Q: The target is carbon monoxide dehydrogenase subunit G from Pseudomonadota: MELKEEIFIPASRETVYAALNDTEMLKACIPGCEELIRHSDTELEAKVVLKVGPVKARFAGKVTLNPYDPPRAFSLTGEGNGGAAGFAKGGADVVLEEVEGGTRLTYEAKADIGGKLAQLGSRLVQGTAKKLSAKFFACLAEKVSEGEAAPAA

The starting design is a 91-residue minibinder: SNRAKLKARLMAKMLKIMDKLFAKLKKRMEKALNGDDEEDEEEAAEEAALKKELGRLLLEAQNNGFEDAVQKVEWEYLMMEIMADIFFGPQ

Predicted starting complex, target first:
Amino acid sequence: MELKEEIFIPASRETVYAALNDTEMLKACIPGCEELIRHSDTELEAKVVLKVGPVKARFAGKVTLNPYDPPRAFSLTGEGNGGAAGFAKGGADVVLEEVEGGTRLTYEAKADIGGKLAQLGSRLVQGTAKKLSAKFFACLAEKVSEGEAAPAA
Amino acid sequence: SNRAKLKARLMAKMLKIMDKLFAKLKKRMEKALNGDDEEDEEEAAEEAALKKELGRLLLEAQNNGFEDAVQKVEWEYLMMEIMADIFFGPQ
């Protein structure tokens, strides 16, 4: 599965970069994220709990960041473990460009998807990933816009 | 051996139901992407019947102590529901 998107965020590049590396911001904007633990500057562990009726599903994910060009760009790799149901493994490259009125964020993500998700086909998995990504970035954009409130004039 | 054969049979039945449920999810998702939001009551009734039968088989597997088989099917079911929730959920 591959996904490439371009997103405009009405905040400075430095603010957007800081938000993408802010553990509390990530926890707030990752759907279903109940714990996000930072083990170091580059290693995070996420625990996502989703409730479906009387059942709780627990997912654990490990994310390794590579801040190779702050505040312009970074990459990440991640893997998730759902127990007996399988795993997901992937990565993304994120580039932030200063533009008029804010920041243009481009990302390119790749993931290995197996098991039942492969039955849906790459188009539908990509469509679902795009919706999840859109929710995350909408949350991020809203929160960073609130933080850059009053312009001087 | 007889216990292993029962476990394999129950697992095969449950996984076949999961394949059908994922195929129905795929069909709904494809229709939505093509701008077709038409509801299909017969498909919904078939889906409900499959879910009910899956519940019965899961209970039988649990009562026989086939915990790894139950866990695998429950994870597939939860994955299906999560995908649907993300795809069809509010914006």

Where do they meet?

A: Binder helices 1 and 3 cover a helical, largely hydrophobic target surface including L117, L120, L124 and T128. Binder D19 forms a salt bridge with target K116, and binder W75 reaches the target's strands at F59 and G82. All structures and binding changes here are computed, not measured.

Q: Is there any binding benefit from A23K with W75F?

A: None; the pair is a predicted liability. In helix 1, A23 grazes target Q119, while W75 in helix 3 lies against target F59 and G82. The variant cannot be placed reliably on the target, and neither substitution can be blamed alone.

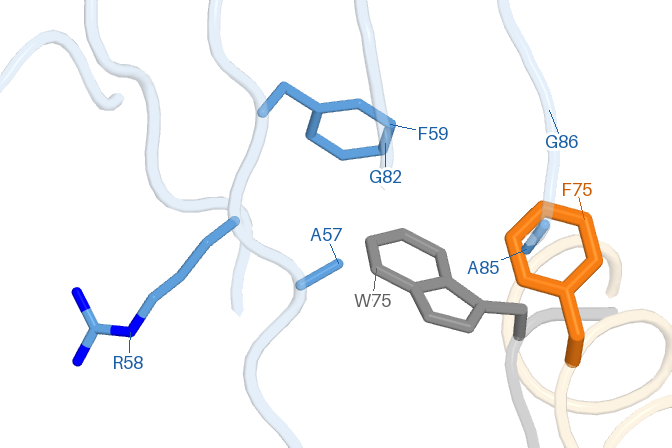
W75F near target F59, G82 and A85, with the old side chain gray, the new one orange and target residues blue. The close-ups each come from a single predicted structure, whose polar contacts are dashed; the text goes by what most predictions agree on, which may be fewer bonds.

Q: How would the binder fare with A23V alone?

A: Predicted binding is worse, so the starting design remains the parent sequence. Valine adds a branched side chain beside target Q119, but without a dependable bound structure, the cause is unclear.

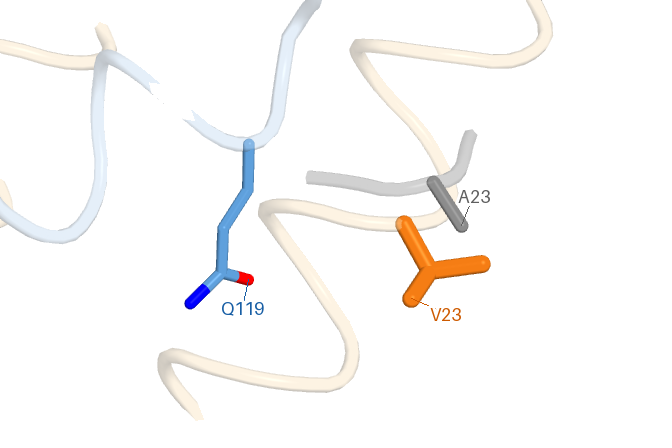
A23V beside target Q119.

Q: Does L15D, in helix 1, weaken the interaction?

A: No, the modelled interaction tightens. Leucine only brushes target K116, whereas aspartate forms a salt bridge with it, suggesting that a negative charge makes better use of that lysine. L15D joins the parent sequence.

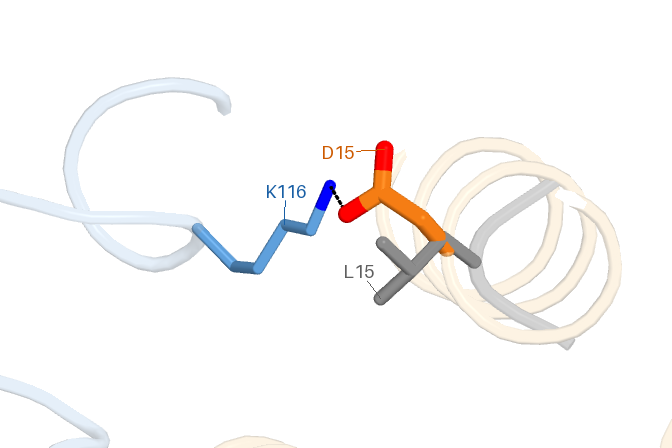
L15D beside target K116.

Q: Should I82M, in helix 3, enhance or reduce affinity?

A: It is expected to enhance it, and is carried forward. Isoleucine rests against target L50 and F59, while methionine only skims L50, so the contacts don't explain the gain.

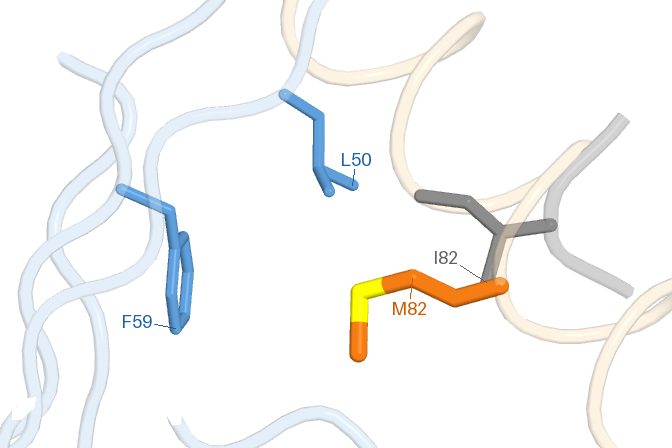
I82M near target L50 and F59.

Q: What is the net effect of A23M with E81F?

A: No net effect is predicted, and neither is kept. Binder position 23 loses its light touch on target Q119. In helix 3, E81 has no stable partner, whereas phenylalanine meets target L50 and V52. The substitutions may each be neutral or may cancel out.

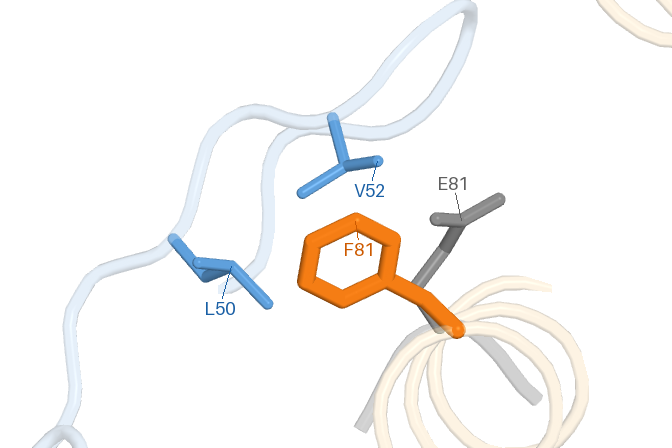
E81F near target L50 and V52.

Q: Does E30F improve binding?

A: No, predicted binding is neither better nor worse. This helix 1 glutamate lightly touches target R123 and L124 in the parent sequence. Phenylalanine sits more fully against L124, a reasonable hydrophobic match that apparently adds little. E30 stays.

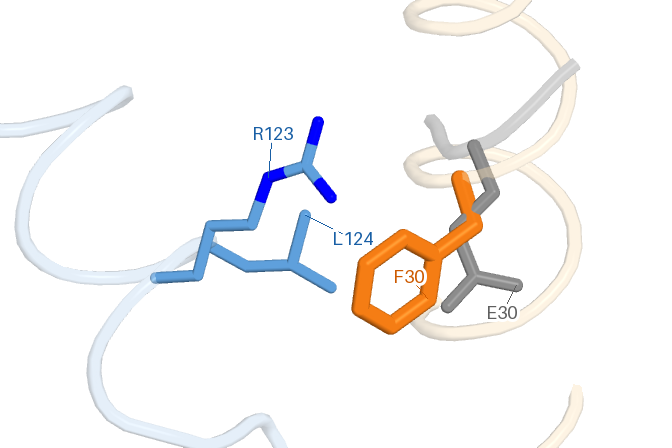
E30F near target R123 and L124.

Q: Any benefit from G55I, in helix 2?

A: No predicted benefit, and no harm. Isoleucine turns glycine's glancing contact with target P54 into fuller packing, and binder E76 picks up target A85. Extra contact need not improve a design, and G55 remains.

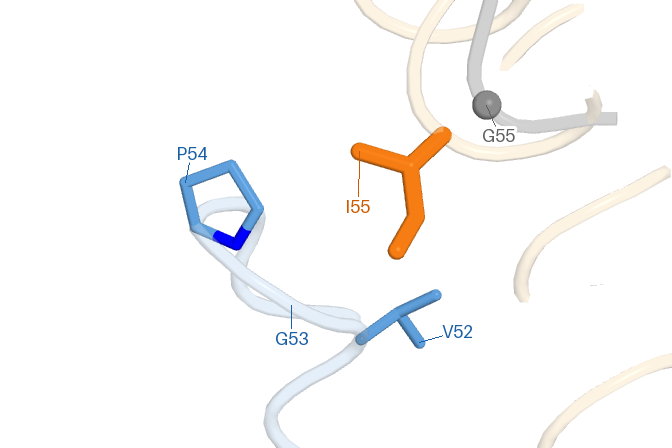
G55I near target V52, G53 and P54.

Q: Were the binder to carry E81K, how would it fare?

A: Likely on par with the parent sequence, by prediction, so E81 stays. Lysine leans on target L50, presumably through its hydrocarbon stem, and binder W75 gains target N81. Neither variant that adds contact at position 81 shows an advantage.

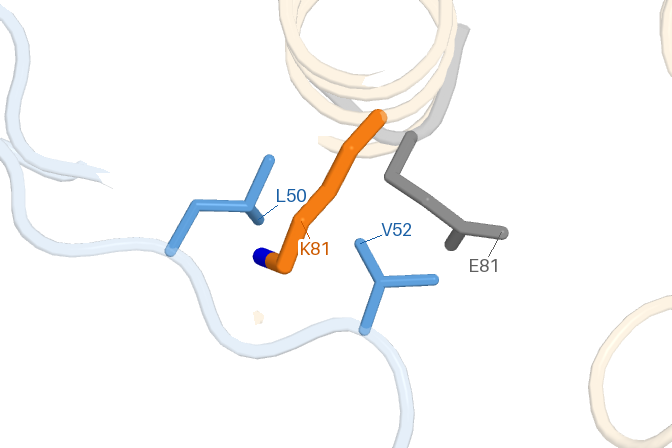
E81K near target L50 and V52.

Q: Does M29F weaken the interaction?

A: Yes, the predicted weakening is large, so M29 is retained. From helix 1, methionine nestles against target L120 and L124; with phenylalanine, no reliable binding arrangement emerges. Both are hydrophobic, so a flexible chain may fit where a rigid ring cannot.

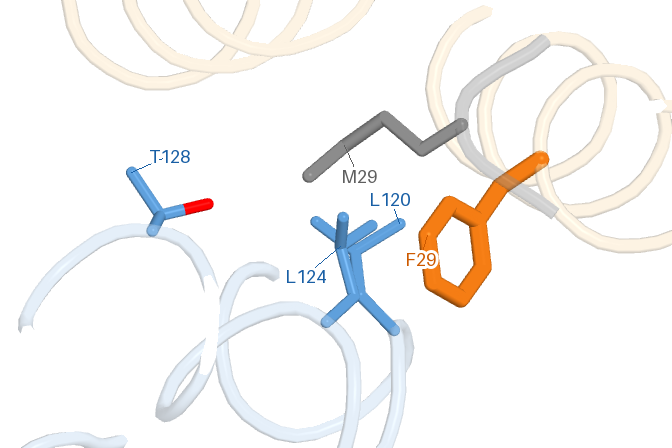
M29F near target L120, L124 and T128.

Q: Is Y77L expected to enhance or reduce affinity?

A: It is expected to reduce it, and is dropped. This helix 3 tyrosine contacts target V52. Leucine keeps that contact and adds target V55, while binder W75 gains target G86. The contacts don't account for the loss, though tyrosine's ring or hydroxyl may matter.

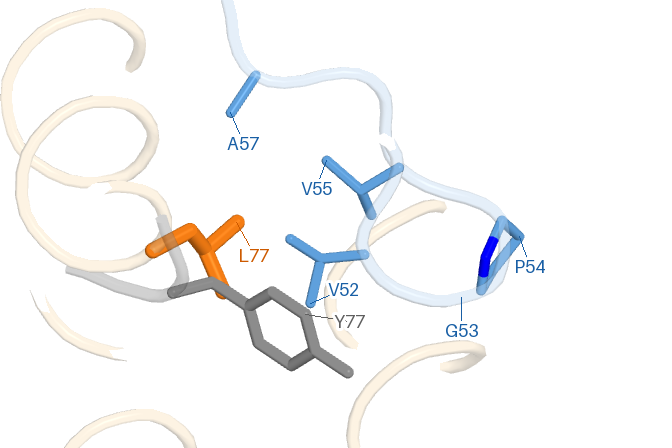
Y77L near target V52, P54 and V55.

Q: What is the net effect of F22I with L78F?

A: A large net gain in predicted binding, and both enter the parent sequence. In helix 1, I22 keeps phenylalanine's contacts with target K116, L117 and L120 and adds Q119. In helix 3, F78 keeps leucine's contacts with target L50 and F59 and adds V48.

Elsewhere, binder M18 gains target K116 and binder L33 gains target R123. Less favorably, binder K72 approaches the similarly charged target K116, and binder F87 loses a backbone hydrogen bond to target K131. The interface seems to resettle, but this variant alone cannot show which substitution is responsible.

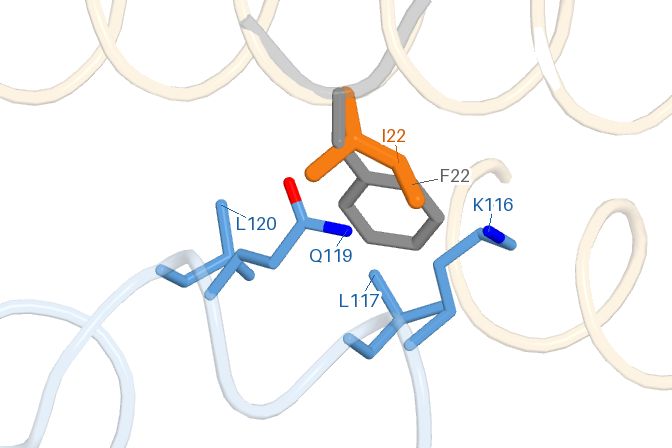
F22I near target K116, L117, Q119 and L120.

Q: Is the reversion M82I an improvement?

A: No, modelled binding is about the same, and M82 stays. Neither side chain now holds a consistent target contact, so methionine's earlier advantage appears to depend on the surrounding sequence.

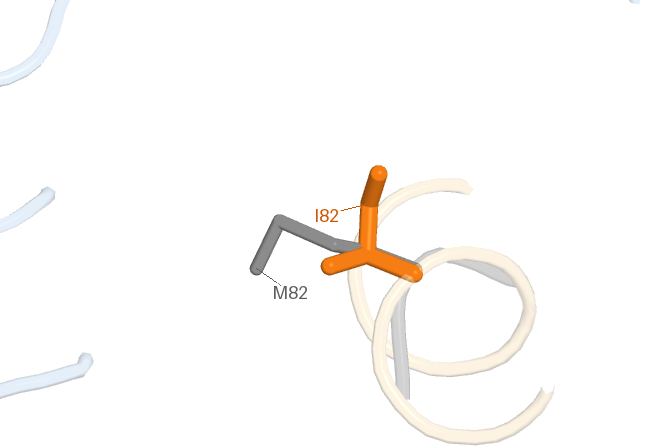
M82I, with no target residue near enough to draw.

Q: Any benefit from the reversion F78L?

A: Neither benefit nor harm is predicted, and F78 stays. Leucine gives up target V48 but holds L50 and F59. Because this variant retains I22, it points to F22I as the main source of the pair's gain. Perhaps the smaller, branched side chain seats better against the target's helical surface.

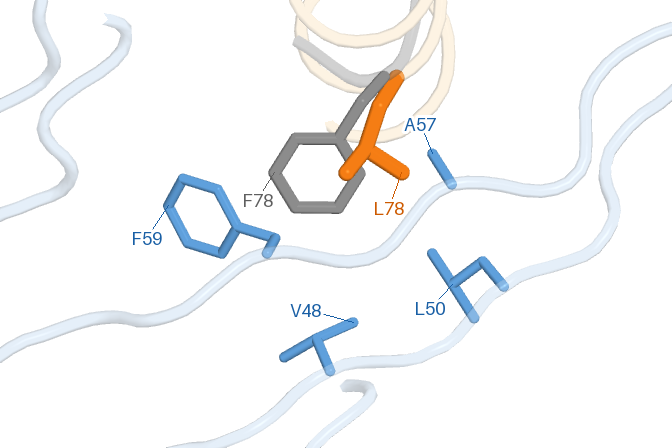
F78L near target V48, L50 and F59.

Q: How would the binder fare with L59S?

A: It is predicted to match the parent sequence, which stays unchanged. This helix 2 leucine lies against target P54, and the small, polar serine loses that contact, suggesting that it contributes little.

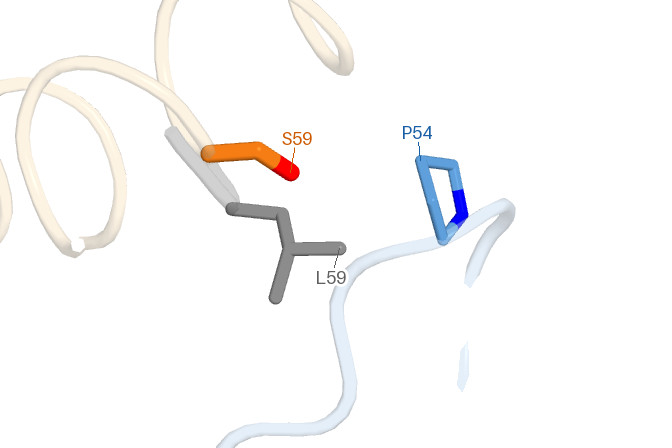
L59S beside target P54.

Q: Does K26M weaken the interaction?

A: Yes, the computed interaction weakens, so K26 is kept. This helix 1 lysine lies along target L120 and L124 and hydrogen-bonds to the backbone of target Q119. Methionine preserves the packing but cannot donate that bond, a likely reason for the loss. Binder L33 also parts from target L124.

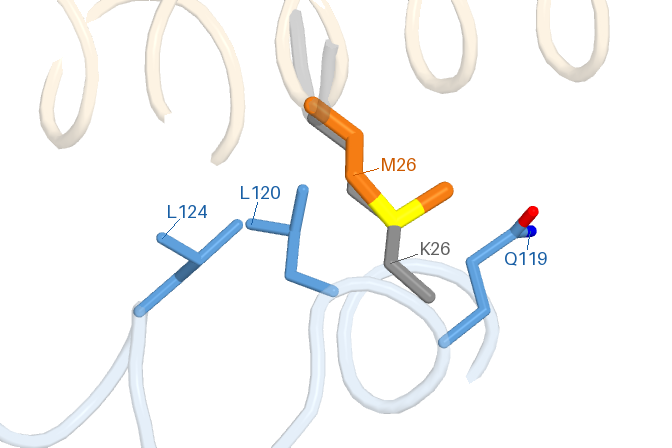
K26M near target Q119, L120 and L124.

Q: Should L59N enhance or reduce affinity?

A: It is expected to do neither, and is not adopted. Asparagine gives up leucine's contact with target P54, and binder Y77 loses target V52. As with serine, packing against this target loop seems dispensable.

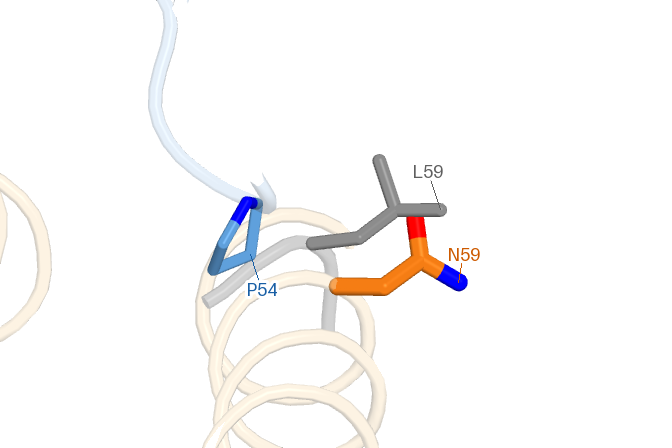
L59N beside target P54.

Q: Which design comes out best overall?

A: The one carrying L15D, F22I, L78F and I82M, predicted to bind far better than the start, with a confidently modelled interface: SNRAKLKARLMAKMDKIMDKLIAKLKKRMEKALNGDDEEDEEEAAEEAALKKELGRLLLEAQNNGFEDAVQKVEWEYFMMEMMADIFFGPQ

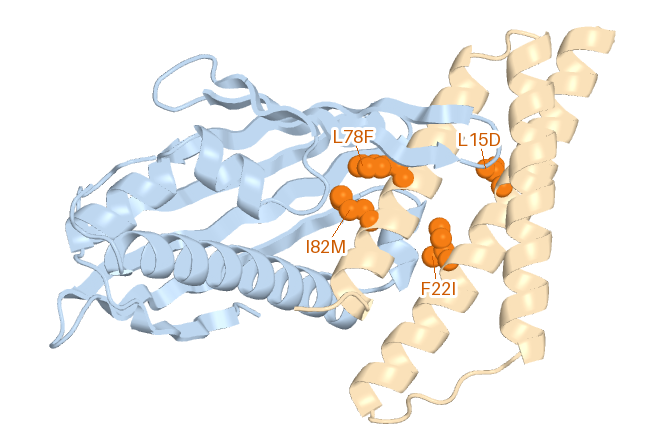
The final complex, with the target pale blue, the binder pale orange and side chains that differ from the start as orange spheres.

Q: What does this target want from a binder?

A: The predictions favor well-fitted hydrophobic side chains on the target's helical surface, supported by polar contacts. On binder helix 1, that means isoleucine at 22 against target L117 and L120, flexible methionine at 29 against target L124, and lysine at 26 to reach the backbone of target Q119. Acidic side chains suit target K116: binder D19 pairs with it, and aspartate is favored at 15, although that salt bridge is not among the final contacts.

On binder helix 3, W75, Y77 and F78 cover the target's strands, with tyrosine preferred over leucine at 77 and either leucine or phenylalanine serving at 78. Binder M79, M83, I86 and F87 extend the hydrophobic contact from target L117 to L132, though no variant tests them.

The predictions disfavor M29F strongly, and also K26M, Y77L, A23V and the A23K and W75F pair. They show no reward for added packing at binder positions 30, 55 or 81, and tolerate small polar side chains at 59.